# Reshaping a Small Helical Binder for an L7Ae-like Ribosomal Protein

The target is the 50S ribosomal protein L7ae-like protein from Bacillota; the sequence shown may be one domain of it. Proteins of the L7Ae family are known for binding RNA.

Target sequence: MYKKNMDKEKLEQMLNTSSKVVGSKQVLKGISDSTVRCVIVASDADAQIKKRIVAQAKAYGVEIVYVASKKRLGESAGVEVSAAAVGIVEAKA

The binder is a minibinder, a small protein built from helices.

Starting binder sequence: SEEVMRRLRRILRLARRVPEEERPALVAGYSQRERRAFHRGLRAFLGEPISEEERRRRWDRFSPEEKRLFLSVAREALA

Folding the sequences together gives this model.
């Protein structure tokens, strides 16, 4: 299945307008406890990490968005390091 | 309405009997939006005890579509 990567401007808009969690551990927790409404996954992230995040996101109905690289994702998330995944935090209900 | 809140309370009683790790399996055959509505709804209400007034306030913050999806999916999945 062909994956479509989000462009830089749309990615930065999403990250600048929402609270977020960074890193695979925090993202997996946020998926299972429903605090994360959308996961952004770097296409060049480690295959096993991607597989686990994608599977959990699907199980909990959390939207998945792809970006080309860990470096781009980290930069867009405002951290000094690469990031395999970022979770967009749910607005309170 | 009082009817809706009674249905919500029954859903929550049934859901408490299901271990948290088993809940995704209950809705595995549903659409992405339905699965999301189910888990988000349970997260909002199934945690620590809250008053009826707080439960109604939280319920009223959900959109009409989210309410509809949650009630229909939870009723069927927990039946």
């Amino acid at each position: 299945m062909y994956k479509k990567n989000m462009d830089k401007e749309k990615l930065e808009q999403m990250l600048n307008t929402s609270s977020k969690v960074v890193g695979s551990k925090q993202v997996l927790k946020g998926i299972s406890d429903s605090t994360v409404r959308c996961v952004i996954v770097a296409s060049d992230a480690d295959a096993q990490i991607k597989k686990r995040i994608v599977a959990q996101a699907k199980a909990y109905g959390v939207e998945i968005v792809y970006v080309a690289s860990k470096k781009r994702l980290g930069e867009s998330a405002g951290v000094e390091v690469s990031a395999a995944a970022v979770g967009i935090v749910e607005a309170k209900a | 309405s009082e009817e809706v809140m009674r249905r919500l309370r029954r859903i929550l009683r049934l859901a408490r009997r299901v271990p948290e790790e088993e809940r995704p399996a209950l809705v595995a055959g549903y659409s992405q939006r339905e699965r999301r509505a189910f888990h988000r709804g349970l997260r909002a209400f199934l945690g620590e005890p809250i008053s009826e007034e707080e439960r109604r306030r939280r319920w009223d913050r959900f959109s009409p579509e989210e309410k509809r999806l949650f009630l229909s999916v939870a009723r069927e999945a927990l039946a």

The target site mixes helix, strand and loop. Asp33, Lys58, Ala59 and Tyr60 lie in helices, Arg37 and Glu63 in strands, and Ser34, Thr35, Val36, Gly61, Val62 and the stretch from Glu90 to Ala93 in loops. It therefore offers an aromatic ring at Tyr60, charges of both signs, and exposed backbone that can hydrogen-bond.

The binder meets this surface mostly through its helix 3. At the start, the binder's Arg35, Arg36 and Arg43 hydrogen-bond to target backbone, His39 and Pro24 lie against Tyr60, and Arg40 pairs with Glu90. Both the structures and the verdicts below are a prediction model's reading of the interface; nothing here was measured in a laboratory.

Each mutant is compared with the working design, meaning the best one so far.

## 1. R61S

This mutant swaps Arg61, on the binder's helix 4, for Ser. Predicted affinity hardly changes, and the working design stays as it is. Arg61 rests against the target's Ala93, whereas the small Ser61 makes no lasting contact. Ala93 offers no charge for Arg to pair with, which may be why losing this contact costs so little.

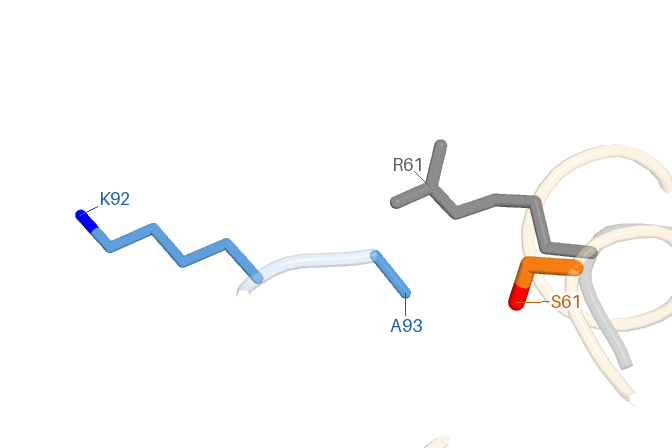
Close-up of R61S, with the old side chain in gray, the new one in orange and the target's Lys92 and Ala93 in blue. These views use one predicted model apiece and draw its polar contacts as dashes; a bond that most other predictions lack is treated as absent in the text.

## 2. R35H

Here Arg35, in the binder's helix 3, becomes His. The mutant is a poorer predicted binder, so the swap is dropped. Arg35 hydrogen-bonds to the backbone of the target's Lys58, but the model cannot settle on a reliable position for His35. A likely reason is that His is shorter than Arg and carries less positive charge, so it replaces the long side chain poorly.

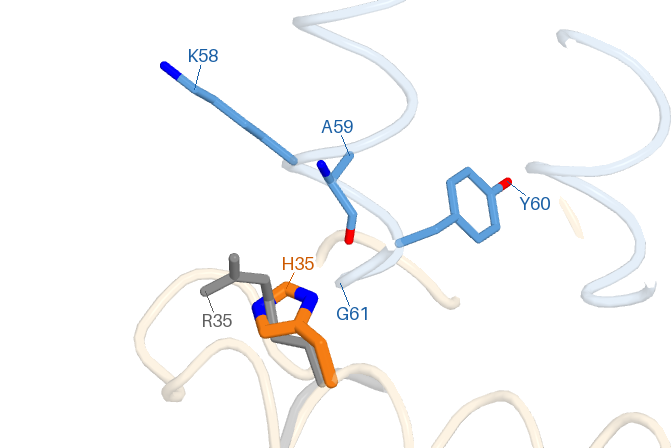
Close-up of R35H, with the variant laid onto the earlier design's pose, near the target's Lys58, Ala59, Tyr60 and Gly61.

## 3. R61M

Position 61 of the binder is tried again, this time with Met in place of Arg. The result is close to a tie in predicted affinity, and Arg61 remains in the working design. Met61 lies against the target's Ala93 much as Arg61 does. Since Ser and Met both score about level with Arg, this position seems to have little influence on the prediction, whether or not its side chain touches Ala93.

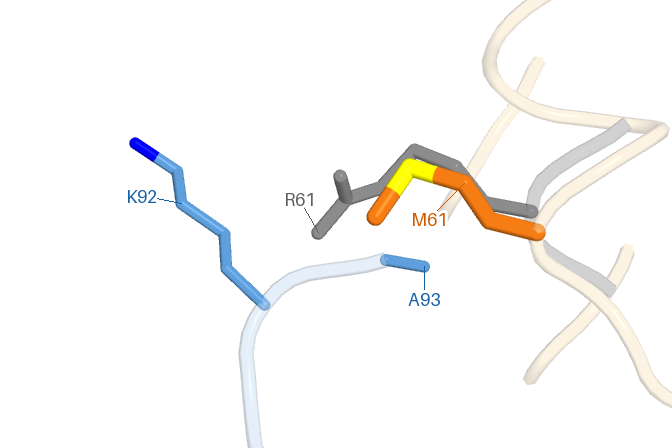
Close-up of R61M beside the target's Lys92 and Ala93.

## 4. H39F

His39, in the middle of the binder's helix 3, is swapped for Phe. Predicted affinity increases, and Phe39 enters the working design. Both side chains lie against the target's Tyr60, so the contact stays while its chemistry changes. Phe is aromatic and nonpolar, which probably suits the ring of Tyr60 better than the more polar His. The gain comes even though the binder's Arg36 loses its hydrogen bond to the backbone of Ser34.

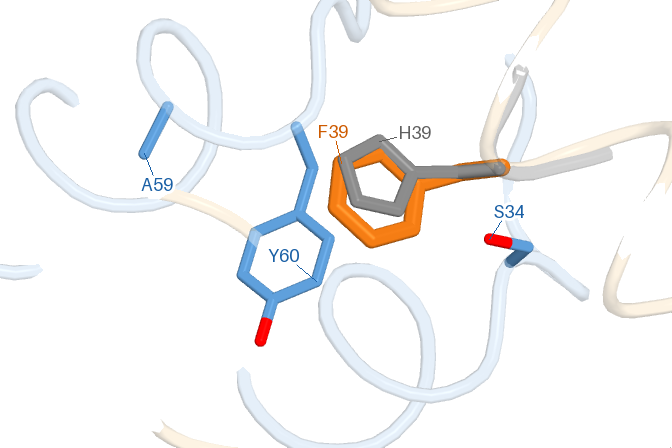
Close-up of H39F near the target's Ser34, Ala59 and Tyr60.

## 5. R40L

Next to Phe39 on helix 3, the binder's Arg40 becomes Leu. This mutant is a better predicted binder and becomes the working design. Arg40 had a salt bridge with the target's Glu90; Leu40 gives that up and rests against Glu90 and Lys92 instead. Elsewhere on the binder, Arg43 gains a hydrogen bond to the backbone of Lys92, and Glu66 forms a salt bridge with Lys92. One plausible reason for the gain is that the swap removes a positive charge close to the positive Lys92.

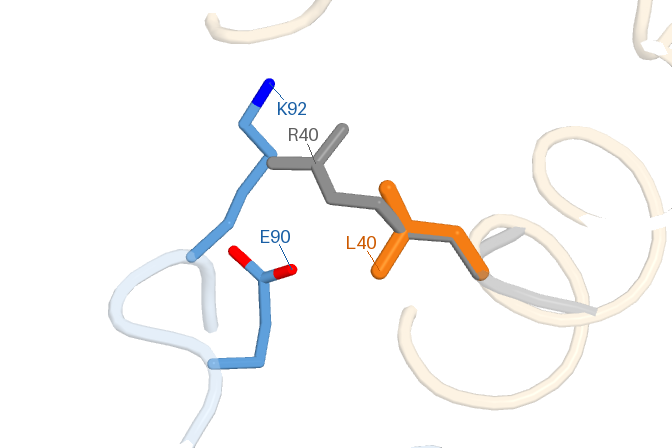
Close-up of R40L beside the target's Glu90 and Lys92.

## 6. F39Y

The binder's Phe39 is now exchanged for Tyr, which keeps the ring and adds a hydroxyl group. Predicted affinity decreases sharply, and Phe39 stays. Phe39 lies against the target's Tyr60, while Tyr39 has no position the model trusts. The added polar group is the likely problem, in keeping with the earlier result that polar His also ranks below Phe here.

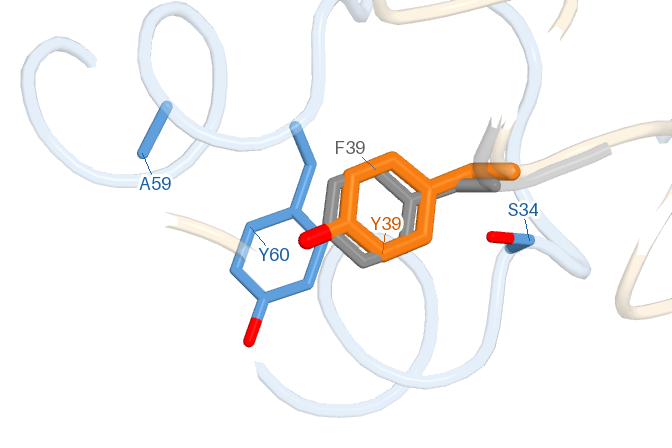
Close-up of F39Y near the target's Ser34, Ala59 and Tyr60.

## 7. Q32F

Gln32, toward the start of the binder's helix 3, is replaced by Phe. The mutant is a far poorer predicted binder, and the working design keeps Gln32. Gln32 hydrogen-bonds to the backbone of the target's Gly61 and lies against that residue. Phe32 touches Gly61 and Val62 but cannot make a side-chain hydrogen bond. The binder's Arg36 also loses its salt bridge with Glu90 and its contact with Arg37, and Leu40 no longer touches Glu90. The large, nonpolar ring probably disturbs its neighbors as well as removing a polar contact.

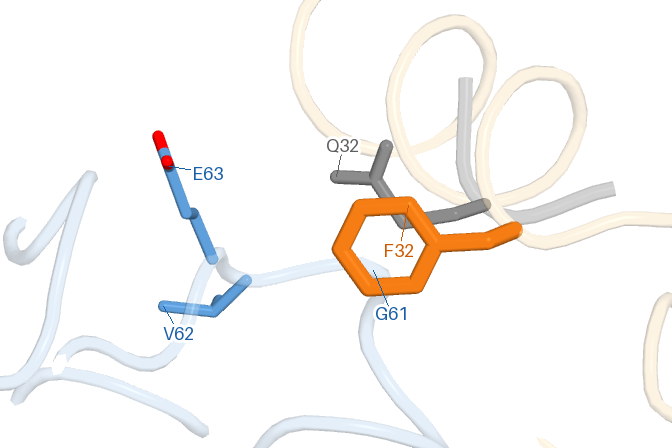
Close-up of Q32F near the target's Gly61, Val62 and Glu63.

## 8. R43E

In this mutant the binder's Arg43, further along helix 3, becomes Glu, which reverses the charge. Predicted affinity falls by a large margin, so Arg43 is retained. Arg43 lies against the target's Ser34 and Thr35 and hydrogen-bonds to the backbone of Lys92 and Ala93. Glu43 is given no dependable placement. With the target's Asp33 close by, a negative side chain is likely to be repelled.

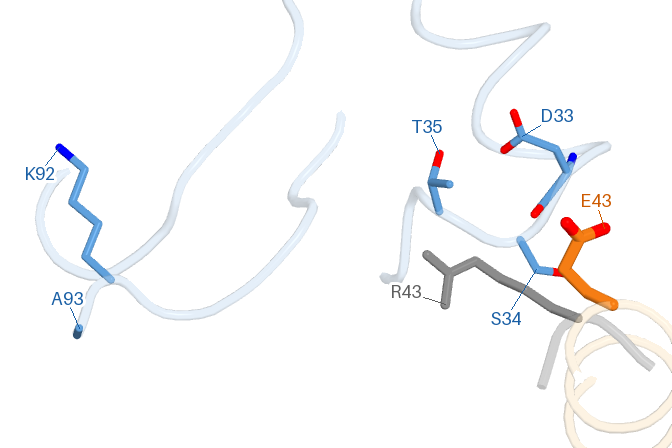
Close-up of R43E near the target's Asp33, Ser34, Thr35, Lys92 and Ala93.

## 9. E66L

Glu66, on the binder's helix 5, is swapped for Leu. The two designs come out about even in predicted affinity, and the working design is unchanged. Glu66 has a salt bridge with the target's Lys92; Leu66 has no steady contact, and the binder's Arg43 loses its hydrogen bond to the Lys92 backbone. The salt bridge seems to add little to the prediction, perhaps because a charge pair at a surface must compete with water.

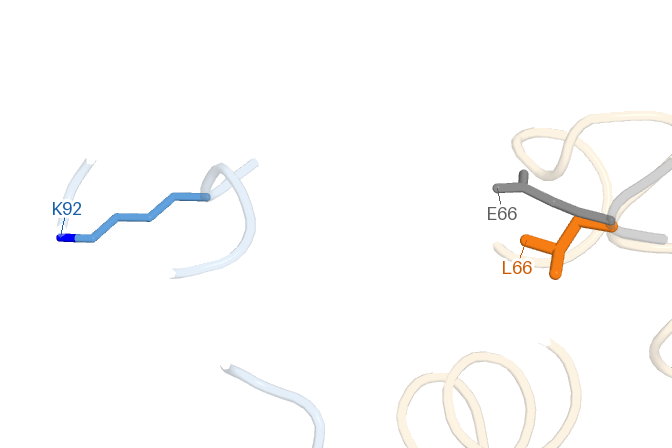
Close-up of E66L beside the target's Lys92.

## 10. P24Y

On the binder's helix 2, Pro24 gives way to Tyr. This is a much poorer predicted binder, and Pro24 remains. Pro24 rests against the target's Tyr60. Tyr24 touches both Ala59 and Tyr60, and the binder's Arg43 even gains a contact with Ala93. The contacts therefore do not explain the drop, and they are a reminder that more touching need not mean better predicted binding.

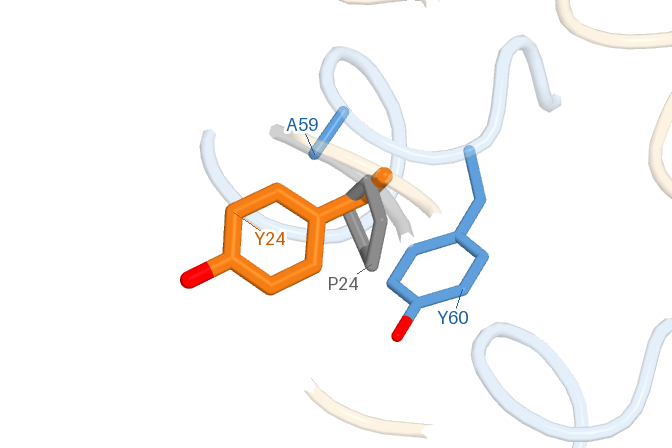
Close-up of P24Y near the target's Ala59 and Tyr60.

## 11. R43M

The binder's Arg43 is tested again, with the uncharged Met in its place. Predicted affinity drops steeply, and the working design still carries Arg43. Met43 keeps a contact with the target's Ser34 but loses the one with Thr35, along with the hydrogen bonds to the backbone of Lys92 and Ala93. The binder's Arg36 also lets go of Arg37. Met cannot supply the hydrogen bonds that Arg makes, which fits the failure of both Glu and Met here.

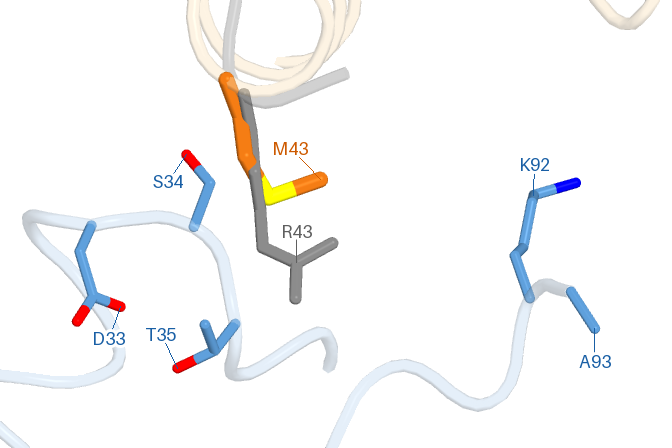
Close-up of R43M near the target's Asp33, Ser34, Thr35, Lys92 and Ala93.

## 12. R35K

Position 35 on the binder's helix 3 returns, now with Lys replacing Arg. The mutant is a better predicted binder, and Lys35 joins the working design. Lys35 keeps the hydrogen bond to the backbone of the target's Lys58 and adds a contact with Gly61. In exchange, the binder's Arg36 loses its contact with Gly61, and Arg43 loses its hydrogen bond to the Lys92 backbone. Lys, like Arg, is long and positively charged, which may be why it succeeds where His does not.

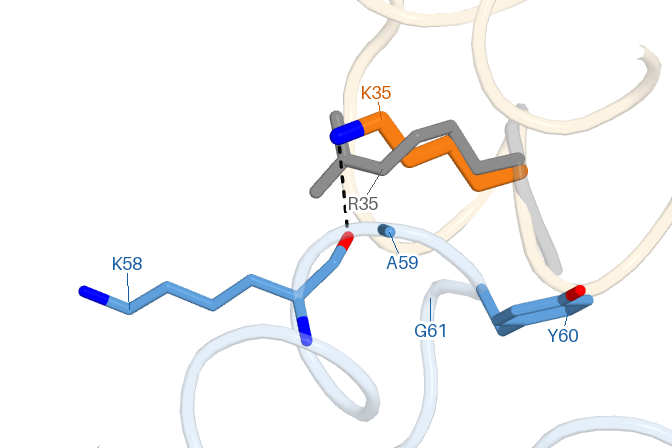
Close-up of R35K near the target's Lys58, Ala59, Tyr60 and Gly61.

## 13. L40F

The binder's Leu40 is swapped for the larger Phe. Predicted affinity decreases by a wide margin, and Leu40 stays. Both side chains lie against the target's Glu90, so the difference shows up among the neighbors. The binder's Gln32 gives up its contact and hydrogen bond with Gly61 for a hydrogen bond to the backbone of Lys58, and Arg36 loses its contact with Arg37. Phe is probably too bulky for this spot.

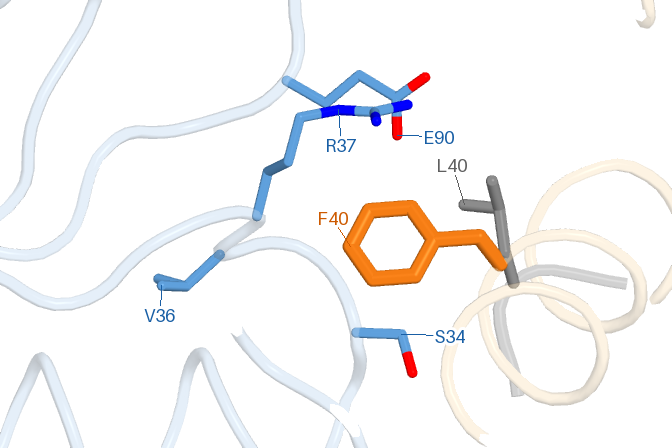
Close-up of L40F near the target's Ser34, Val36, Arg37 and Glu90.

## 14. E52D

Glu52, on the binder's helix 4, becomes Asp. Predicted affinity stays about where it was, and so does the working design. Neither side chain has a steady contact with the target. The swap keeps the negative charge and shortens the side chain only slightly, so a small effect is unsurprising.

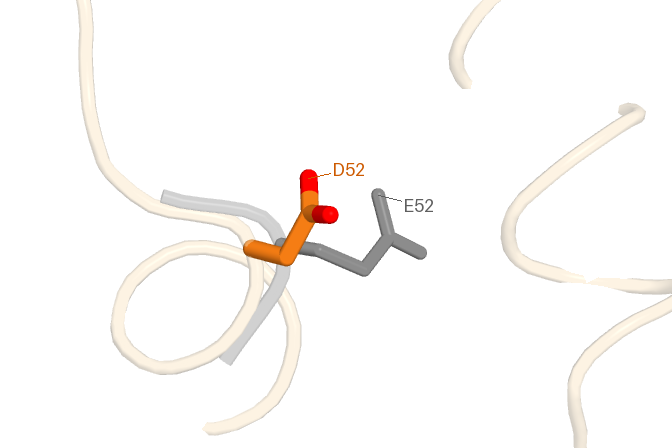
Close-up of E52D, where no target residue is close enough to be drawn.

## 15. A44L

Beside Arg43 on helix 3, the binder's Ala44 is replaced by Leu. The mutant is a better predicted binder and becomes the working design. Neither Ala44 nor Leu44 steadily touches the target, so any benefit must be indirect. The backbone of the binder's Phe39 gains a hydrogen bond to Ser34, while Arg43 gains a hydrogen bond to the backbone of Asp33 and a contact with Ala93. How Leu44 brings this about is not clear from the contacts.

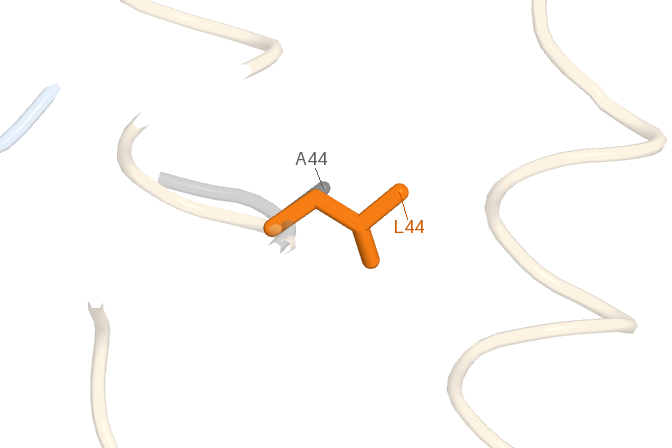
Close-up of A44L, where no target residue is close enough to be drawn.

## 16. R58Q

Arg58, on the binder's helix 4, is swapped for Gln. Predicted affinity decreases, and Arg58 is kept. Arg58 hydrogen-bonds to the backbone of the target's Ala93; Gln58 only grazes Lys92 and Ala93. Gln is polar too, but it is shorter and uncharged, which may leave it unable to replace Arg.

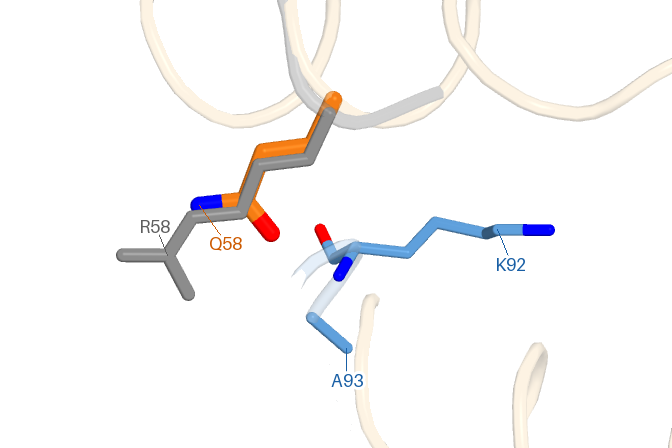
Close-up of R58Q beside the target's Lys92 and Ala93.

## The resulting design

The best design overall is the working design from the A44L mutant. It carries H39F/R40L/R35K/A44L and is a far better predicted binder than the start.

Final binder sequence: SEEVMRRLRRILRLARRVPEEERPALVAGYSQREKRAFFLGLRLFLGEPISEEERRRRWDRFSPEEKRLFLSVAREALA

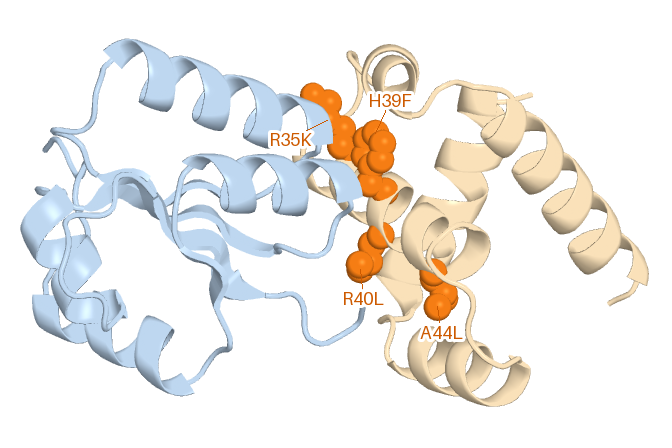
The whole final complex, with the target in pale blue, the binder in pale orange and the side chains that differ from the start as orange spheres.

## What this target wants from a binder

The predictions favor a binder whose helix 3 carries most of the interface. Opposite the target's Tyr60, position 39 favors Phe; the more polar His and Tyr both rank lower. Position 35 favors a long, positive side chain that reaches the Lys58 backbone, with Lys ahead of Arg and His behind both.

Position 43 calls for Arg, which hydrogen-bonds to target backbone and sits near Asp33; Glu and Met both fare far worse. Position 40, by Glu90, favors the mid-sized, nonpolar Leu over charged Arg and bulky Phe. At position 32, polar Gln beside Gly61 is strongly preferred to Phe.

Outside helix 3, Arg58 is worth keeping for the Ala93 backbone, and Pro24 for its place against Tyr60, though why Tyr fails there is unexplained. Leu44 helps without touching the target, so residues behind the interface deserve attention too. Arg36 contacts Arg37, Gly61 and Glu90 in the final model, but it was never varied, so its importance is untested.

Positions 52, 61 and 66 tolerate the swaps tried, which makes them weak places to look for gains. Above all, the predictions advise against bulky rings at positions 24, 32 and 40, and against giving up the positive charge at position 43.